The target is FliE, a protein of the flagellar hook-basal body complex of Legionella. Its binding site is a long, largely hydrophobic surface formed by helices, with charged and polar residues along the edges and the C-terminal tail at one end.

Target sequence: MSVEPISSLMLSTPSMTETRNHKTENTFSTWLGSQIMETNNQLNAADQALNDLASGKSTNLHQTMITMEQAKLSFQYLEQIRNRLMSAYQELLREPI

The starting design is a minibinder of 94 residues: SEEELDEIEEAIDEAEAELSVRDPEEVAEADAITGAIGEAAEANRGTRLGKILRRLYLYSLESVLDKMLMKLRIRLRRLQRRFRRIMRKRARNQ

The two are predicted to dock like this:
């Protein structure tokens, strides 16, 4: 089974959506959607922190930097997931059907 | 100048945003199609059809993620530019 990269991603997925065993591939898609939503939420938080800083409601540069760094790291995690999916896809293309 | 570079970067980001698919309906439809392919691949596990469907599933999933990553990357770059502008203003007030 030379297509194990995607299985690796599935094995490392938290059991947050395992309460219902229905369609196996939907579990990973649901988990990925939650990761995208988490990154979106962190970008929203960074946007709000910058709005507060620009308007003078906040003077906390350090916390704003932390919030932006959290959003950046979350985005980089999504990039790694995408790279692993591309690797898994390329491995499947190398095998005869 | 720094201001001119920021304006050029913003124009590039705006052009990329206009070229990207921004219709939430299209993204939701692509996500639903990916789920259906995954269900079909599982139902045909161990067959040649199942192998074909698994390839299509991975491609479809990667395509959806790429579209979302493009949108999120643009948002992140815009936030980083805004932060740099704030830092420049504060450096000038010293």
């Amino acid at each position: 089974m030379s297509v194990e990269p995607i299985s690796s991603l599935m094995l490392s997925t938290p059991s947050m959506t395992e309460t219902r065993n229905h369609k196996t591939e939907n579990t990973f898609s649901t988990w990925l959607g939650s990761q995208i939503m988490e990154t979106n939420n962190q970008l929203n938080a960074a946007d709000q922190a910058l709005n507060d800083l620009a308007s003078g409601k906040s003077t906390n540069l350090h916390q704003t930097m932390i919030t932006m760094e959290q959003a950046k790291l979350s985005f980089q995690y999504l990039e790694q997931i995408r790279n692993r999916l591309m690797s898994a896809y390329q491995e499947l293309l190398r095998e005869p059907i | 100048s720094e201001e001119e570079l920021d304006e050029i970067e913003e124009a590039i980001d705006e052009a990329e945003a206009e070229l990207s698919v921004r219709d939430p309906e299209e993204v939701a439809e692509a996500d639903a199609i990916t789920g259906a392919i995954g269900e079909a691949a599982e139902a045909n596990r161990g067959t040649r059809l199942g192998k074909i469907l698994r390839r299509l599933y991975l491609y479809s999933l990667e395509s959806v993620l790429d579209k979302m990553l493009m949108k999120l990357r643009i948002r992140l770059r815009r936030l980083q530019r805004r932060f740099r502008r704030i830092m420049r203003k504060r450096a000038r007030n010293q």

All structures and outcomes here are computed predictions, and none has been confirmed by experiment.

The starting binder lays its helix 3 along the site. Each design makes one substitution in the reference, which is the best design so far and initially the starting sequence. Substitutions always refer to binder positions.

E62→I, in helix 3, is predicted to bind better than the starting design. The glutamate lies against target L85 and M86, and isoleucine keeps those contacts while also reaching target Y89. A nonpolar side chain probably suits this hydrophobic patch better than a carboxylate with no charged partner. Elsewhere, binder R75 gains a salt bridge to target D47, and binder Q80 loses contact with target M68. This design becomes the reference.

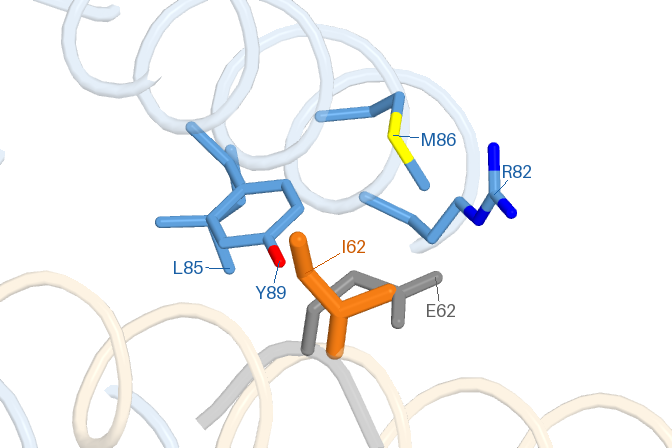
E62→I beside target R82, L85, M86 and Y89, with the old side chain in gray, the new one in orange and target residues in blue. Throughout, dashed lines are the polar contacts of just the one model drawn; the text follows the consensus of the predictions, so the two can differ.

M68→L, further along helix 3, leaves predicted binding about the same. Methionine rests on target I36, whereas leucine meets target I6. Binder L58 also loses target A88, and binder L65 loses target L32 and I36, while binder R82 settles against target N51. The contacts do not explain why these losses cost so little. The reference keeps methionine.

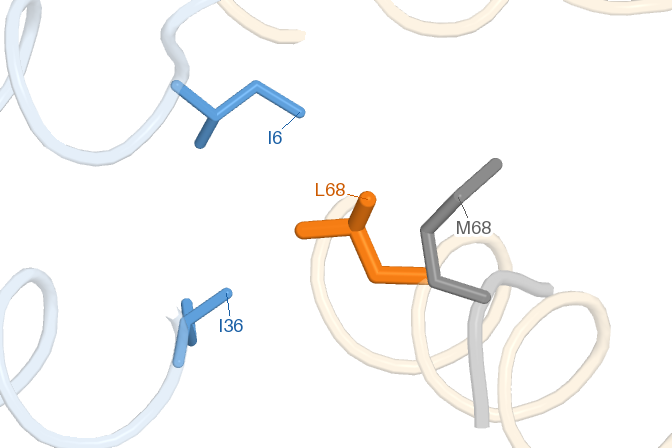
M68→L, shown with target I6 and I36.

With R45→K, in a binder loop, the design is predicted to bind about as well as the reference. Arginine only grazes target T19 and E25, and lysine has no lasting contact. The charge is preserved and there seems to be little interaction to lose, so the position appears peripheral. Arginine stays.

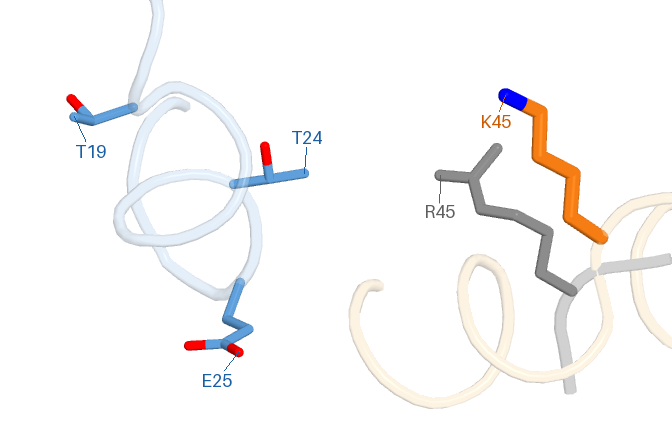
R45→K near target T19, T24 and E25.

D31→M, in helix 2, improves predicted binding. Aspartate makes no consistent contact with the target, while methionine lies against target S29 and L32. Its longer, nonpolar side chain likely lets helix 2 help cover the hydrophobic surface around that leucine, widening the interface. The substitution joins I62 in the reference.

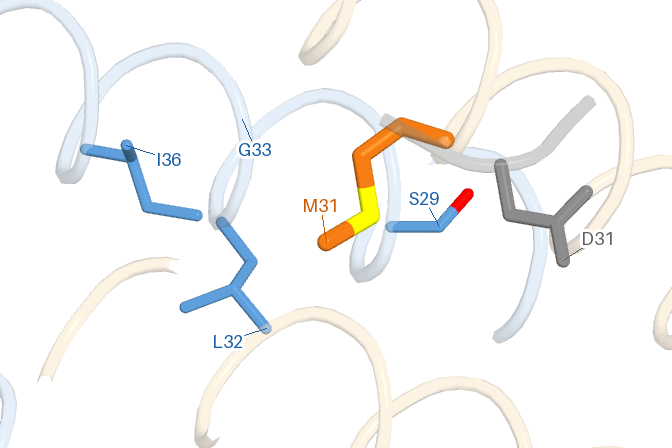
D31→M with target S29, L32, G33 and I36, the old binder superimposed on the new pose.

L69→I makes no appreciable difference to predicted binding. In the middle of helix 3, either side chain sits against target F75, L78, E79 and R82. The isomers have the same size and similar hydrophobicity, and this spot apparently accepts either branching pattern. The reference retains leucine.

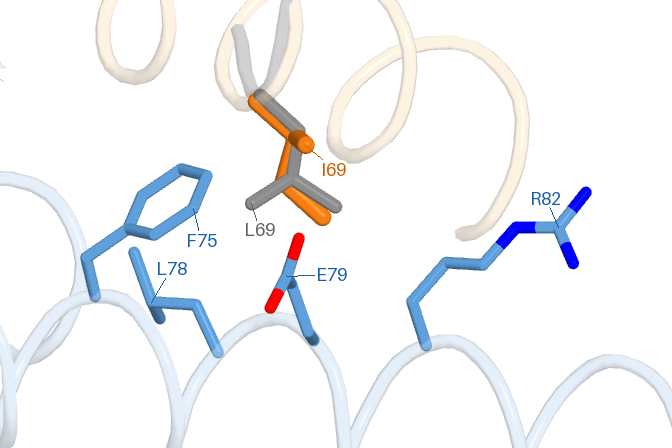
L69→I among target F75, L78, E79 and R82.

The design with L58→V, also in helix 3, is predicted to bind on a par with the reference. Leucine touches target A88 and Y89, and the shorter valine touches target Y89 and L92. Binder M31 picks up target G33, while binder Y57 parts from target E25. The gains and losses may roughly cancel, and valine is not carried forward.

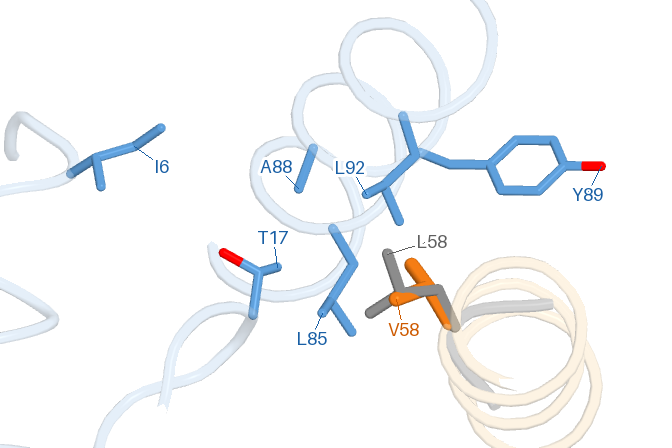
L58→V with target residues including L85, A88, Y89 and L92.

Predicted binding holds steady with R55→K. This helix 3 arginine hydrogen-bonds to the backbone of target L92 and E95 and lies against target L92, L93 and I97. Lysine keeps only the packing with the leucines, and binder R54 and Y57 lose their contacts with target E25. The level result suggests that the hydrogen bonds near the target's tail contribute less than their appearance implies. The reference is unchanged.

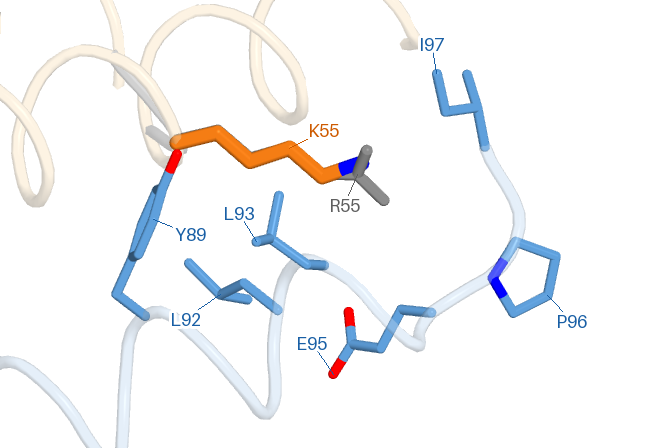
R55→K beside target Y89, L92, L93, E95, P96 and I97.

R90→K, near the end of helix 3, is predicted to bind neither better nor worse. Arginine touches target L53 and hydrogen-bonds to its backbone, but lysine holds no stable contact. Elsewhere, binder R22 gains a hydrogen bond to target N40. A hydrogen bond at the rim of an interface competes with water, which may be why losing this one matters little. Lysine is not adopted.

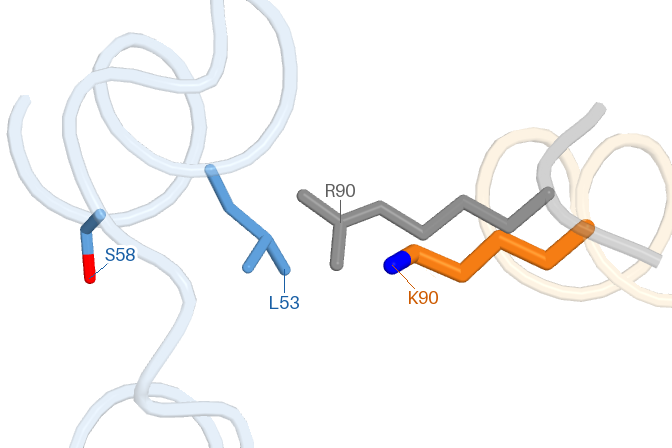
R90→K with target L53 and S58.

For L76→K, predicted binding stays near that of the reference. Leucine on helix 3 contacts target L43, K72 and F75, of which lysine keeps only F75. New hydrogen bonds join the backbone of binder M31 to target S29, and binder R75 to the backbone of target N40. A charge in hydrophobic surroundings is often costly, but lysine's aliphatic stem may partly stand in for leucine. The reference keeps leucine.

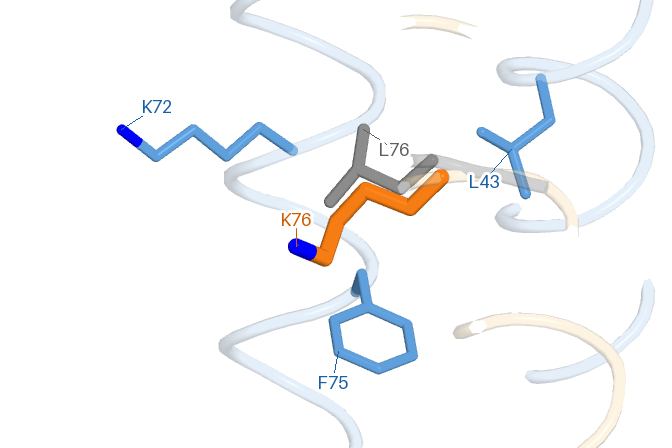
L76→K next to target L43, K72 and F75.

K51→L, early in helix 3, has essentially no effect on predicted binding. Lysine touches target I97, and leucine adds target L92. The extra nonpolar contact brings no evident benefit, perhaps because this region by the target's tail is exposed or mobile. The substitution is set aside.

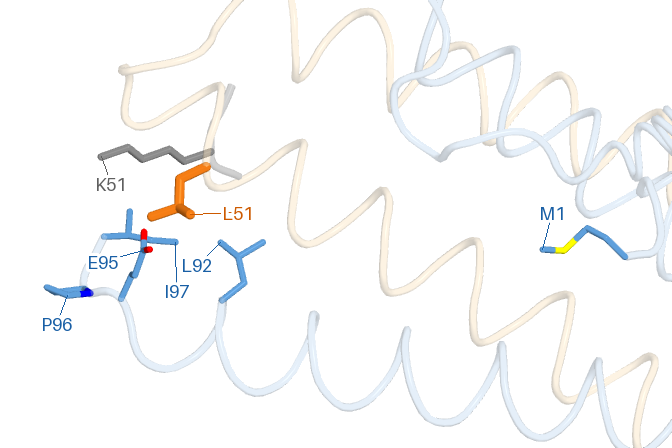
K51→L with target M1, L92, E95, P96 and I97.

The L79→F design is expected to bind much as the reference does. Leucine on helix 3 meets target L43, A46, D47 and L50, and the larger phenylalanine trades target L43 for target M68. Binder L76 also loses target L43, and salt bridges disappear between binder R54 and target E25 and between binder R82 and target D47. The backbone of binder M31 gains a hydrogen bond to target S29. The ring seems to fit by redistributing contacts, and it is not kept.

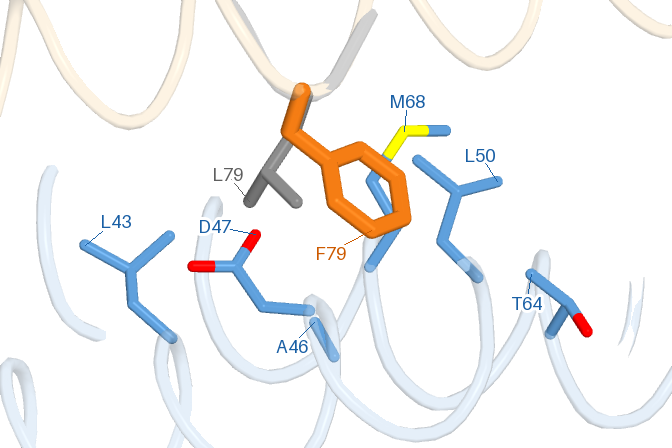
L79→F among target L43, A46, D47, L50, T64 and M68.

I86→N, late in helix 3, gives about the same predicted binding. Isoleucine covers target L53 and A54, while the polar asparagine reaches only A54. On helix 2, binder V27 gains contact with target G33. Hydrophobic bulk appears dispensable at this outer position, though the reference retains isoleucine.

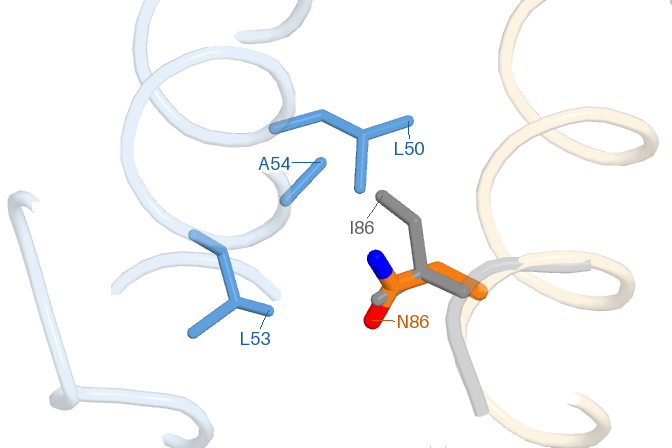
I86→N beside target L50, L53 and A54.

With R90→A, predicted binding again matches the reference. Alanine gives up both the packing and the backbone hydrogen bond with target L53, and binder R54 and Y57 lose hold of target E25. Since neither lysine nor alanine carries a clear cost, the arginine's contacts are probably of little importance. The reference stays as it is.

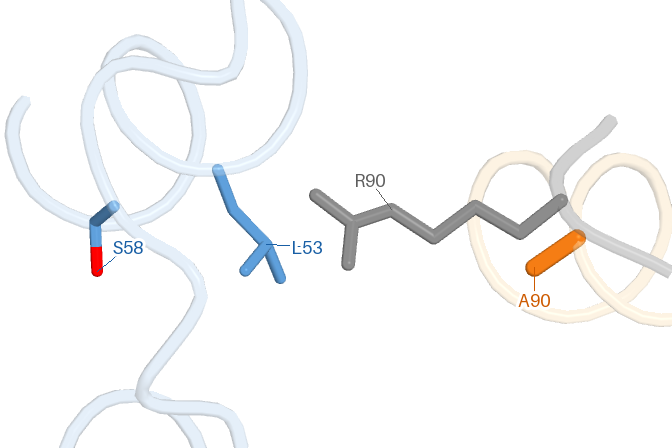
R90→A, shown with target L53 and S58.

R48→P produces no clear shift in predicted binding. Arginine rests against target I97, which proline merely brushes. Proline usually disrupts a helix, but this position lies near the start of helix 3, where its missing backbone NH is likely easier to accommodate. It is not carried forward.

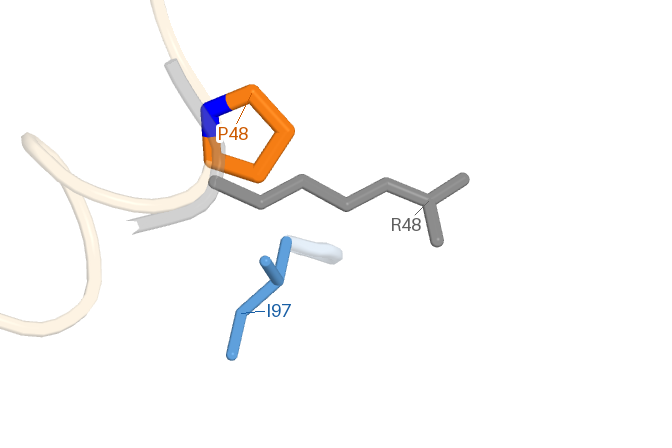
R48→P near target I97.

I62→L is predicted to bind about as well as the reference. Leucine meets target L85, M86 and Y89, just as isoleucine does. Taken with the earlier replacement of glutamate, this suggests that the patch responds to aliphatic character more than to exact shape. Isoleucine remains.

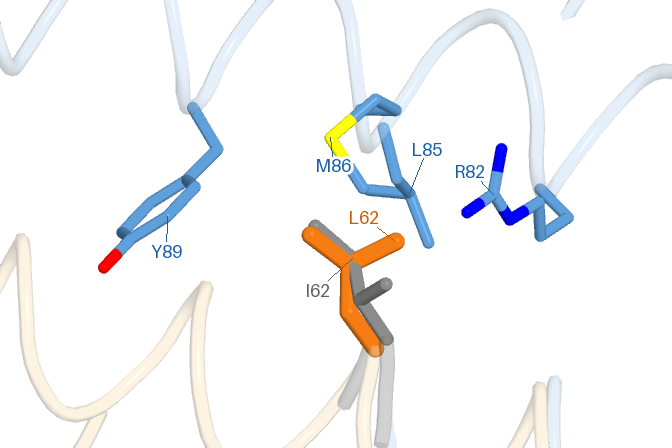
I62→L with target R82, L85, M86 and Y89.

R22→V, in the loop before helix 2, is predicted to bind better. Arginine has no persistent target contact in the reference, whereas valine nestles against target M37 and N40. Helix 2 also engages further: binder V27 and M31 gain contact with target G33, and binder T34 hydrogen-bonds to target S29. A compact nonpolar residue plausibly suits the target methionine and lets the adjoining helix sit closer. The substitution is carried forward.

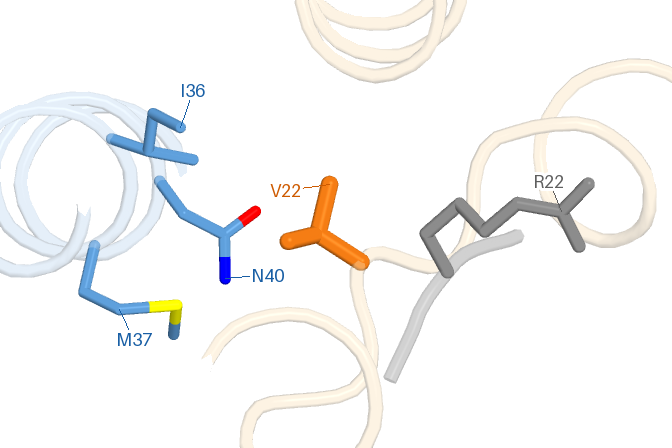
R22→V beside target I36, M37 and N40.

The best design overall combines E62→I, D31→M and R22→V, and it is predicted to bind far better than the start.

Its sequence is: SEEELDEIEEAIDEAEAELSVVDPEEVAEAMAITGAIGEAAEANRGTRLGKILRRLYLYSLISVLDKMLMKLRIRLRRLQRRFRRIMRKRARNQ

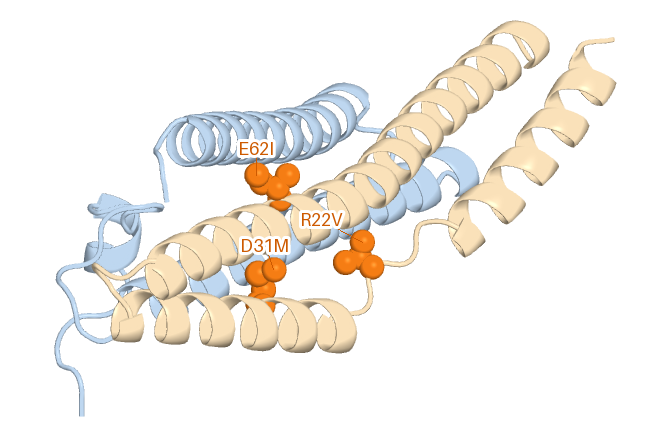
The whole final complex, with the target in pale blue, the binder in pale orange and the side chains that differ from the start as orange spheres.

Against FliE, the predictions favor a long helix with a continuous hydrophobic face. Binder L58, L61, I62 and L65 cover the region around target I81, L85, M86 and Y89. Binder L69, L72 and L76 surround target F75, and binder L79 and F83 meet target L50 and M68. Position 62 does best with an aliphatic residue, isoleucine and leucine serving alike. Salt bridges flank this face, linking binder D66 to target R82, binder R73 to target E79, and binder R75, R78 and R82 to target D47. These charged positions, like binder 61, 65, 72 and 83, are never varied, so their importance is inferred from the modelled contacts alone.

The predictions also favor a second strip of contact, from helix 2 and the loop before it, along target S29 to N40. Nonpolar side chains suit it, with a compact valine at binder position 22 and a longer methionine at 31.

The residues to avoid are the charged ones replaced at these binder positions: glutamate at 62, aspartate at 31 and arginine at 22. Charge is not penalized everywhere, as lysine at 76 shows. Little predicted gain comes from exchanging one hydrophobic residue for another along helix 3, or from the substitutions tried toward its ends at 48, 51, 55, 86 and 90. The predicted gains come where a charged residue with no steady ionic partner gives way to a nonpolar one that reaches hydrophobic target surface.